Q: Which surface of the target does the binder cover?

A: The target is the bacterial small ribosomal subunit protein bS18. The binder, an antibody Fv, covers a patch of helices and loops where aromatic side chains sit among charged ones. All structures and binding outcomes here are computer predictions, not measurements.

Q: The target sequence is: MAQQRKQQRNNTPKKQEKRYCFFKAYDIEDVDYKDIETLRRFLSSNMKIKPRRKTGLSAKYQRKVAKAIKQARIAGLLGFTAK

The starting binder is: VH: QVQLQQSDAELVKPGASVKISCKASGYTITSQYIHWAKQKPEQGLEWIGYINPKSGSTKYNEKFKGKATLTADKSSSTAYMQLNSLTSEDSAVYFCKRQVPPHWGQGTTLTVSS VL: DIQMTQSPASLSVSVGETVTITCRASENINKLLAWYQQKQGKSPQLLVYAFNDLKDGVPSRFSGSGSGTQYSLKINSLQSEDFGSYYCQHDRKYPTTFGGGTRLEIK

In silico complex, binder last:
Amino acid sequence: MAQQRKQQRNNTPKKQEKRYCFFKAYDIEDVDYKDIETLRRFLSSNMKIKPRRKTGLSAKYQRKVAKAIKQARIAGLLGFTAK
Amino acid sequence: QVQLQQSDAELVKPGASVKISCKASGYTITSQYIHWAKQKPEQGLEWIGYINPKSGSTKYNEKFKGKATLTADKSSSTAYMQLNSLTSEDSAVYFCKRQVPPHWGQGTTLTVSS
Amino acid sequence: DIQMTQSPASLSVSVGETVTITCRASENINKLLAWYQQKQGKSPQLLVYAFNDLKDGVPSRFSGSGSGTQYSLKINSLQSEDFGSYYCQHDRKYPTTFGGGTRLEIK
Repeated sequence: MAQQRKQQRNNTPKKQEKRYCFFKAYDIEDVDYKDIETLRRFLSSNMKIKPRRKTGLSAKYQRKVAKAIKQARIAGLLGFTAK
Repeated sequence: QVQLQQSDAELVKPGASVKISCKASGYTITSQYIHWAKQKPEQGLEWIGYINPKSGSTKYNEKFKGKATLTADKSSSTAYMQLNSLTSEDSAVYFCKRQVPPHWGQGTTLTVSS
Repeated sequence: DIQMTQSPASLSVSVGETVTITCRASENINKLLAWYQQKQGKSPQLLVYAFNDLKDGVPSRFSGSGSGTQYSLKINSLQSEDFGSYYCQHDRKYPTTFGGGTRLEIK
């Protein structure tokens, strides 16, 4: 059975200039490495950290998220998704 | 996984006070605000206010100023809501909720009866 | 304060049908909107936040859409477990108000 991969059209021009920084929009100052659910927003299906263009994060929060993801992996808190 | 565990149901007399707890696990409580909401039977939800557990800073819906007092204890990862001068209008289910992504406590039923 | 007008207030439908629930805000809420499902006697449970971000574990038959002041929750191919009450809530500014709710019942 062929597995259908549904890709968004990444080359479509955005109608809005900027994505909202998740942490700024919700008044979150700290990026919590224990909060796996939030961190997973910023990982691709391949478990790679998404680039800023896809996350919409400020440079400050992108760095904090990347650090938190690495911390979560070292702590054994961020595992792979169900197979 | 994020969980918010609330204290047990309360049956109290008019004029009393009650303190409802909300214990957070699966994340660091100081990283986000904890919000509180009220739901009377077969009615909608009302936002009461929030607390920033890191700083103790609060904000209240004007309707609940003087009625509700929000506090938090970082060391026990627990937020609290105290309700004062209870009347039958305060009988409701009260929920705590993490700011985002939202996770809700299971609710605490408060019954105020003479 | 931002007023949230949710419609319809109730809806009687059959399993397999497609449903759309709408929330209209009195001012721009900048896509800061969540949708919750509440079963009788239970706490609200997150379906969608940030207008179209589906919570992990929520079936893909649920989807959110909208912008500005108008937002919708769509439920494709209703299942028996989808009946209950639905609420929207904005997170644009305080107080963060809820829609009045939609009771979704079996026809």

Numbering runs sequentially along each chain, not by an antibody scheme, and each design is compared with the baseline, the best so far. Heavy-chain Tyr27 rests against target Asp35, and light-chain Asp53 forms a salt bridge with target Arg41. How do heavy-chain Y27P and light-chain D53I affect binding?

A: The design probably underperforms the baseline, and it has no reliable pose. Proline may distort CDR-H1 and isoleucine cannot pair with arginine, so either could be responsible.

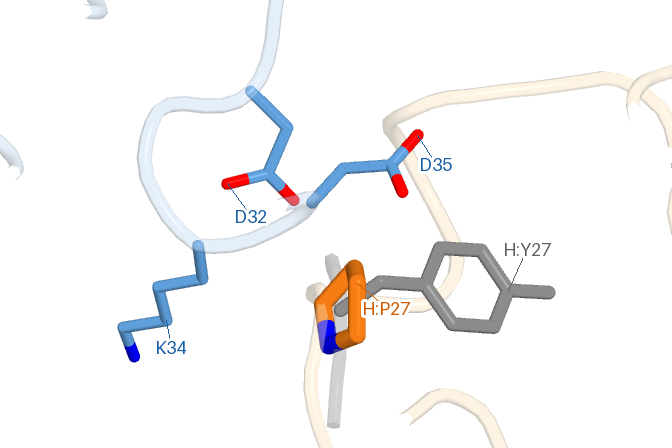
Heavy-chain Y27P near target Asp32, Lys34 and Asp35, with the old side chain gray, the new one orange and target residues blue. Dashes in these pictures mark polar contacts in a single prediction; the text goes by what most predictions agree on, which may be fewer bonds.

Q: Heavy-chain Thr28 hydrogen-bonds to target Asp32, and Ser31 sits against it. Is heavy-chain T28N with S31K a downgrade?

A: Yes, a large predicted downgrade, with no trustworthy pose. Small hydroxyl side chains suit an aspartate, and the larger pair may not fit around it.

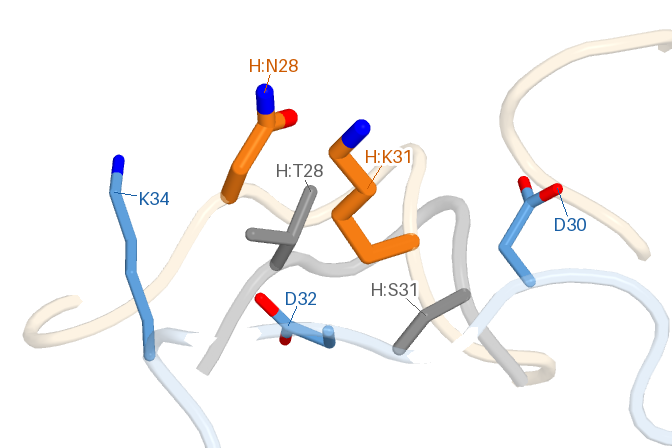
Heavy-chain T28N and S31K, overlaid on the earlier pose, near target Asp30, Asp32 and Lys34.

Q: Heavy-chain Gly26 grazes target Lys34 and Asp35, and light-chain Asn30 grazes target Tyr20. Is a design with heavy-chain G26L and light-chain N30I stronger or weaker?

A: Neither; it is predicted to be about on par, so the baseline stays. Leucine only brushes Lys34 and isoleucine Tyr20, probably too lightly to bury much hydrophobic surface.

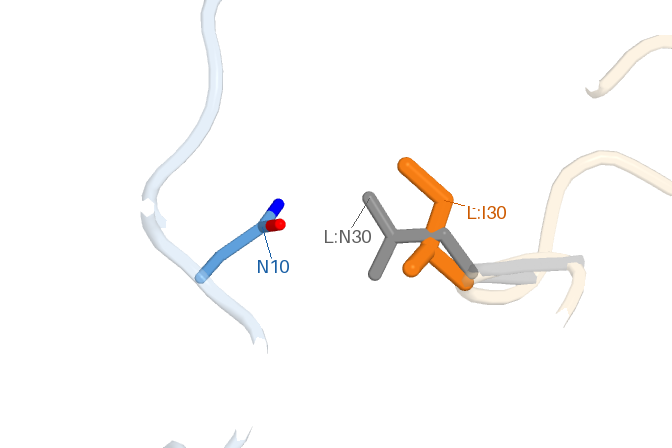
Light-chain N30I near target Asn10, with the old binder overlaid on the new pose.

Q: Light-chain Ala50 in CDR-L2 makes slight contact with target Tyr26. What happens to affinity with A50G?

A: Predicted affinity falls sharply, and the pose becomes uncertain. So light a contact hardly explains that; glycine may loosen the loop beside Tyr26.

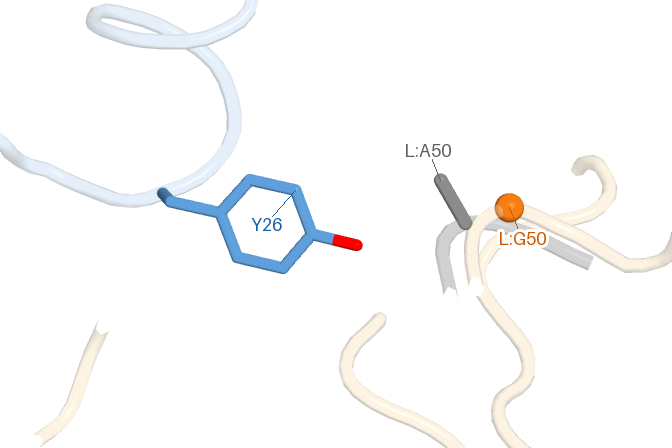
Light-chain A50G, overlaid on the earlier pose, beside target Tyr26.

Q: Light-chain Lys55, also in CDR-L2, forms a salt bridge with target Glu37. Does K55G reduce affinity?

A: No, predicted affinity increases, and this becomes the baseline. Glycine makes no lasting target contact, while light-chain Asp56 now lies against Glu37 despite their like charges. These contacts do not explain the gain, though the loop may settle more easily without the lysine.

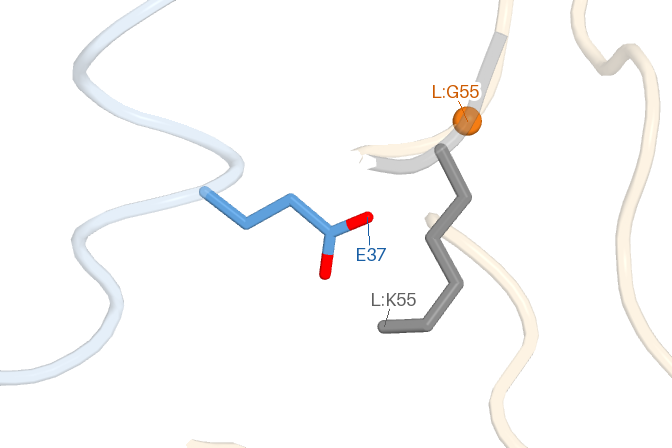
Light-chain K55G near target Glu37.

Q: Light-chain framework Tyr49 lies against target Phe22 and hydrogen-bonds to Arg41, while light-chain Asn52 has no stable contact. Say whether Y49W with N52Y raises binding.

A: It doesn't; predicted binding drops steeply. Tryptophan contacts Phe22 and Arg41 but lacks the hydrogen bond, and Tyr52 finds no steady partner. The lost hydroxyl or the added bulk at either position could be the cause.

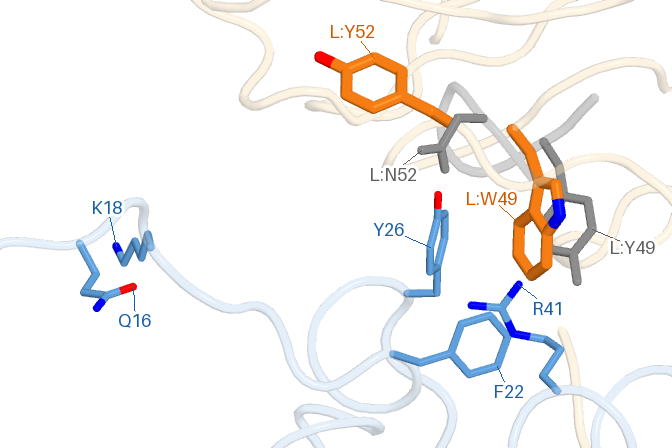
Light-chain Y49W and N52Y near target Lys18, Phe22, Tyr26 and Arg41.

Q: Heavy-chain Val100 in CDR-H3 nestles against target Phe22, Tyr26 and Ile28. How does V100N compare with the baseline?

A: It probably underperforms by a wide margin, and no dependable pose emerges. A polar amide is likely a poor fit for this hydrophobic cluster, where it would shed water with little in return.

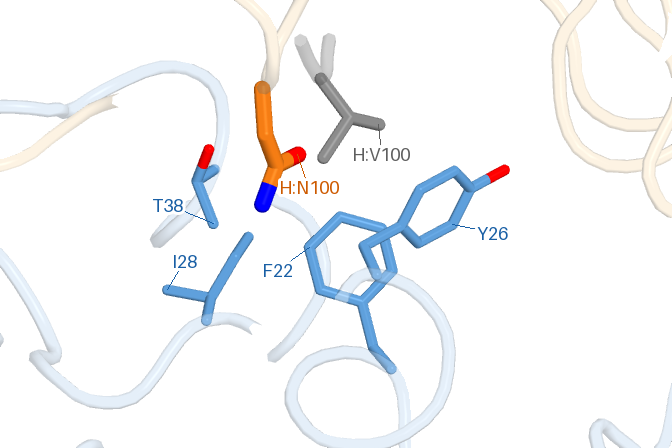
Heavy-chain V100N, overlaid on the earlier pose, among target Phe22, Tyr26 and Ile28.

Q: Heavy-chain Tyr33 leans on target Asp27, and light-chain Lys31 has no lasting contact. Are heavy-chain Y33K and light-chain K31Y a downgrade together?

A: No, a predicted upgrade, and both enter the baseline. Lys33 forms a salt bridge with Asp27, and Tyr31 rests on target Tyr20. Light-chain Asp53 gains a bridge to target Lys15, while light-chain Asp56 loses its bridge to target Arg40. Charge pairing and aromatic packing could each help.

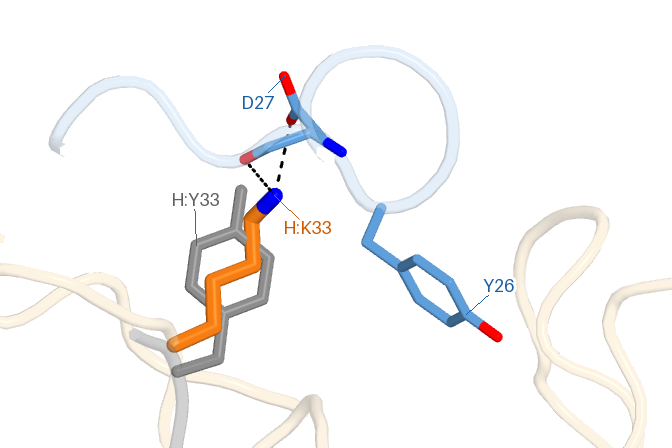
Heavy-chain Y33K near target Tyr26 and Asp27.

Q: Heavy-chain Ile29 has no stable target contact, and light-chain Asp91 in CDR-L3 lies against target Tyr26. Is heavy-chain I29F with light-chain D91E stronger or weaker?

A: Neither, about on par in the prediction, so neither is kept. Phe29 stays out of the interface and Glu91 only skims Tyr26, apparently adding nothing useful.

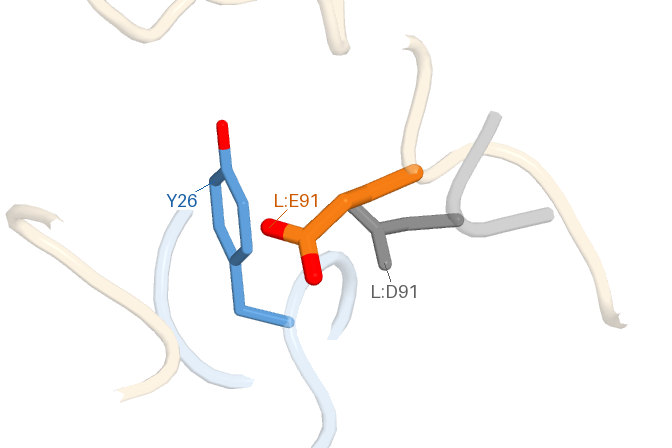
Light-chain D91E beside target Tyr26.

Q: Light-chain Tyr94 has no steady hold on the target. What happens when Y94T accompanies D91E, again replacing the aspartate against target Tyr26?

A: Predicted affinity holds steady, and the baseline is unchanged. Glu91 rests on Tyr26, and Thr94 remains unengaged. Light-chain Tyr49 loses its packing on target Phe22, and light-chain Ala50 a backbone hydrogen bond to Tyr26, without evident cost. Position 91 seems to accept either acid.

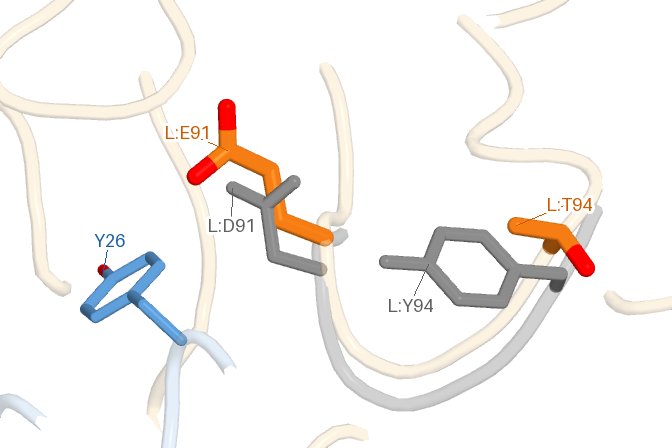
Light-chain D91E and Y94T, with target Tyr26.

Q: Light-chain Tyr31 and Phe51 contact target Tyr20 and Gln16, respectively. Does Y31S with F51Y reduce affinity?

A: No, modelled affinity seems steady, and the baseline stands. Both contacts disappear, while light-chain Asp56 regains its bridge to target Arg40. Either that compensates or those contacts matter little, which hints, without proof, that heavy-chain Lys33 drives the earlier gain.

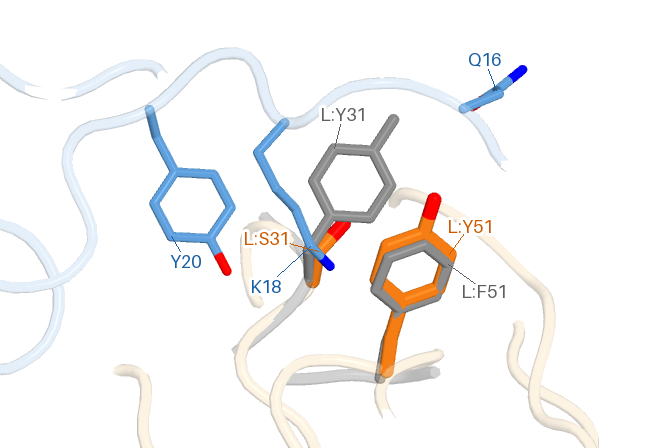
Light-chain Y31S and F51Y near target Gln16, Lys18 and Tyr20.

Q: Heavy-chain Val100 now sits against target Phe22 and Tyr26, and light-chain Asp91 against Tyr26. Say whether heavy-chain V100T with light-chain D91M raises binding.

A: It doesn't; it lowers predicted binding. Threonine touches Phe22, Tyr26 and Ile28, and methionine still meets Tyr26. Threonine has valine's shape but brings a hydroxyl into the hydrophobic cluster. That echoes V100N, though methionine may contribute.

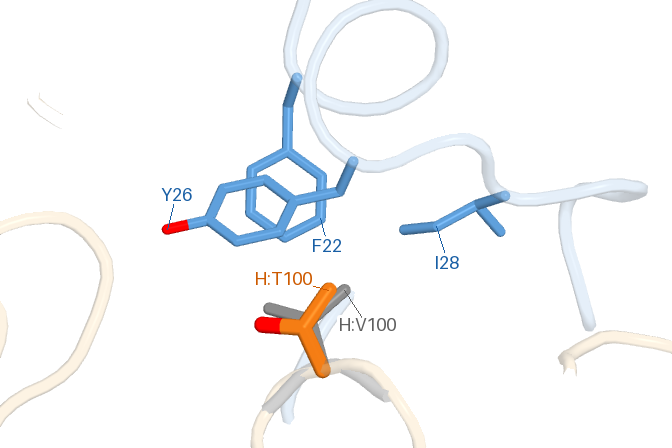
Heavy-chain V100T among target Phe22, Tyr26 and Ile28.

Q: Light-chain Leu32 contacts target Ala25 and Tyr26. Light-chain Asn52 now rests on target Lys15 and hydrogen-bonds to it and Lys18. How does L32V with N52L fare?

A: It probably underperforms the baseline. Valine keeps leucine's partners and light-chain Ala50 gains packing on Tyr26, but Leu52 merely grazes Lys15, and light-chain Asp53 loses its bridge there. The lost polar contacts are a plausible cause, though valine's effect is not separated.

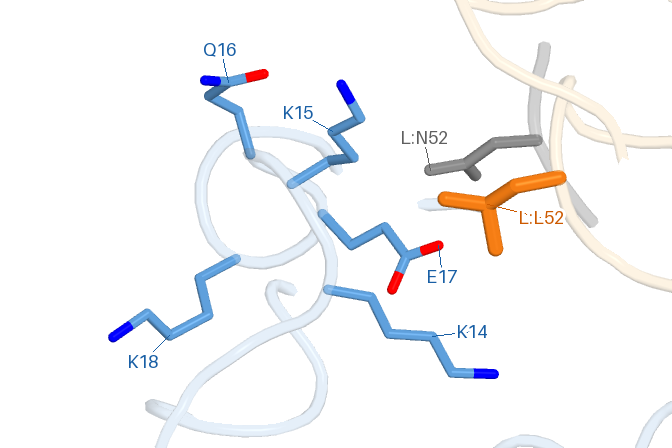
Light-chain N52L beside target residues Lys14 through Lys18.

Q: Light-chain Asp56 lies against the like-charged target Glu37. Is D56Y a downgrade when paired with L32K, which replaces the light-chain leucine on target Ala25 and Tyr26?

A: No, essentially a lateral move by prediction, and it is not kept. Tyr56 lies against target Glu37 and Arg40, and Lys32 hydrogen-bonds to the Ala25 backbone. Light-chain Ala50 loses its hydrogen bond to Tyr26, and light-chain Asp91 its packing there. Relieved repulsion may offset those losses.

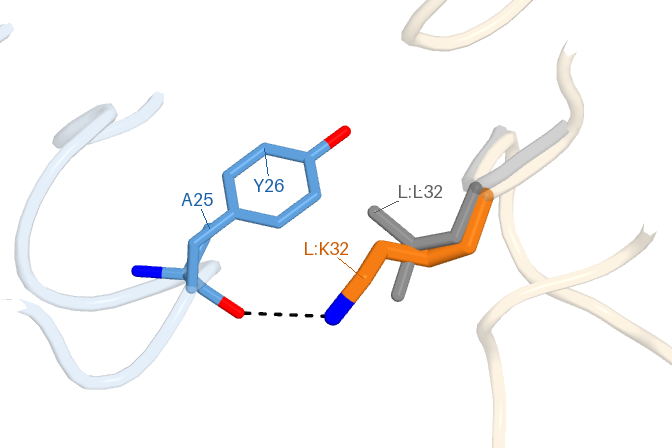
Light-chain L32K near target Ala25 and Tyr26, with the old binder overlaid on the new pose.

Q: Heavy-chain Tyr27 now only brushes target Asp32. Is the Y27M design stronger or weaker?

A: Weaker, according to the prediction. Methionine skims Asp32 and Lys34, while salt bridges vanish between heavy-chain Arg98 and target Glu37 and between light-chain Asp53 and target Lys15. The ring may support CDR-H1's shape, which would also fit the Y27P result.

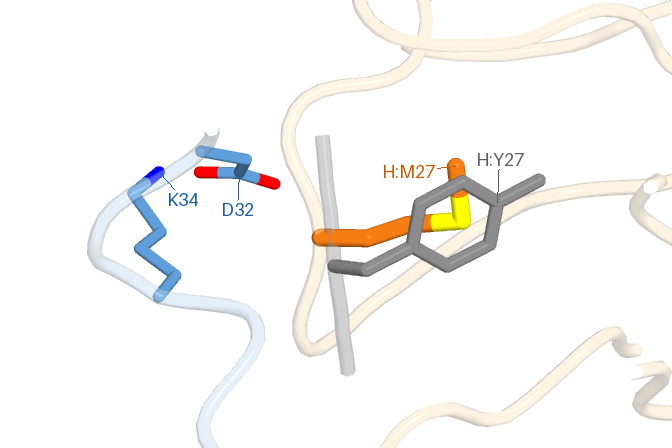
Heavy-chain Y27M near target Asp32 and Lys34.

Q: Neither heavy-chain Pro102 in CDR-H3 nor light-chain Tyr94 has a lasting target contact. What happens with heavy-chain P102G and light-chain Y94T?

A: Predicted affinity rises, and both join the baseline. Neither new residue engages the target. Light-chain Asp56 gains a backbone hydrogen bond to target Glu37 and a bridge to Arg40, while heavy-chain Arg98 loses its bridge to Glu37. Since Y94T with D91E changes little, a freer CDR-H3 is a plausible explanation, but P102G is never tested alone.

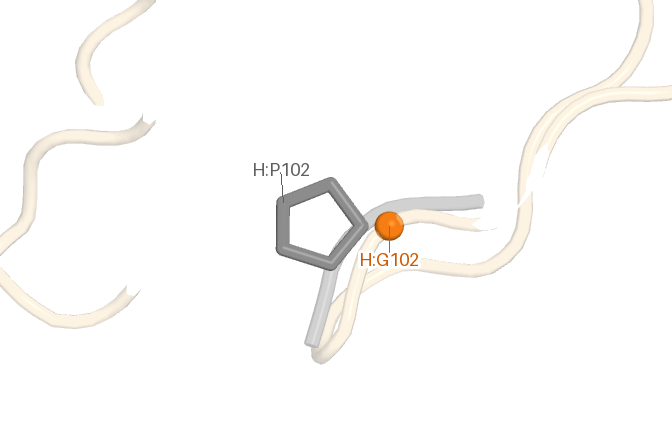
Heavy-chain P102G, with no target residue near enough to draw.

Q: Heavy-chain Thr28 still hydrogen-bonds to target Asp32. Does T28H reduce affinity?

A: No, predicted affinity seems steady, so threonine stays. Histidine preserves the hydrogen bonding and lies against target Asp32, Tyr33 and Lys34, while heavy-chain Gln99 gains packing on target Tyr26. The extra contact apparently adds little. Size alone at position 28 therefore seems unlikely to explain the T28N and S31K result.

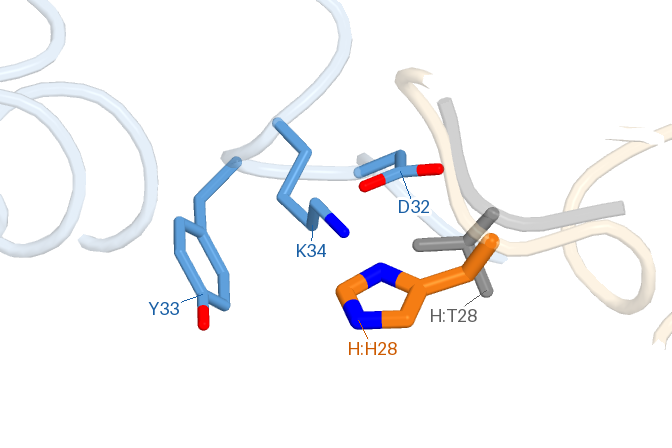
Heavy-chain T28H beside target Asp32, Tyr33 and Lys34.

Q: Which design is best overall?

A: The one with heavy-chain Y33K and P102G and light-chain K31Y, K55G and Y94T. It is predicted to bind far better than the starting design, with a confidently modelled interface.

Its sequence is: VH: QVQLQQSDAELVKPGASVKISCKASGYTITSQKIHWAKQKPEQGLEWIGYINPKSGSTKYNEKFKGKATLTADKSSSTAYMQLNSLTSEDSAVYFCKRQVPGHWGQGTTLTVSS VL: DIQMTQSPASLSVSVGETVTITCRASENINYLLAWYQQKQGKSPQLLVYAFNDLGDGVPSRFSGSGSGTQYSLKINSLQSEDFGSYYCQHDRKTPTTFGGGTRLEIK

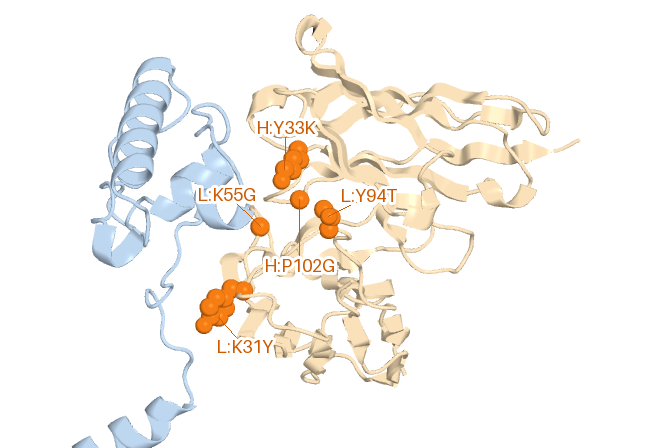
The final complex, with the target pale blue, the binder pale orange and side chains that differ from the start as orange spheres.

Q: What does this target want from a binder?

A: The predictions favor a hydrophobic center ringed by matched polar groups. Target Phe22 and Tyr26 want nonpolar heavy-chain Val100, with light-chain Tyr49 and Ala50 alongside. The acidic loop pairs with positive heavy-chain residues: Lys33 with target Asp27, Lys54 with Glu29 and Asp30, and Arg98 with Asp35. Target Asp32 takes hydrogen-bond donors, serine at heavy-chain 31 and threonine or histidine at 28. On the basic side, light-chain Asn52 and Asp53 meet target Lys18, with Asp53 also bridging to Arg41 and Asp56 to Arg40.

Glycine is favored at light-chain 55 and, alongside light-chain Thr94, at heavy-chain 102, but disfavored at light-chain 50. The predictions also argue against polar residues at heavy-chain 100, losing the ring at heavy-chain 27 and, less certainly because the replacements come paired, bulkier side chains at light-chain 49 and 52 or heavy-chain 31.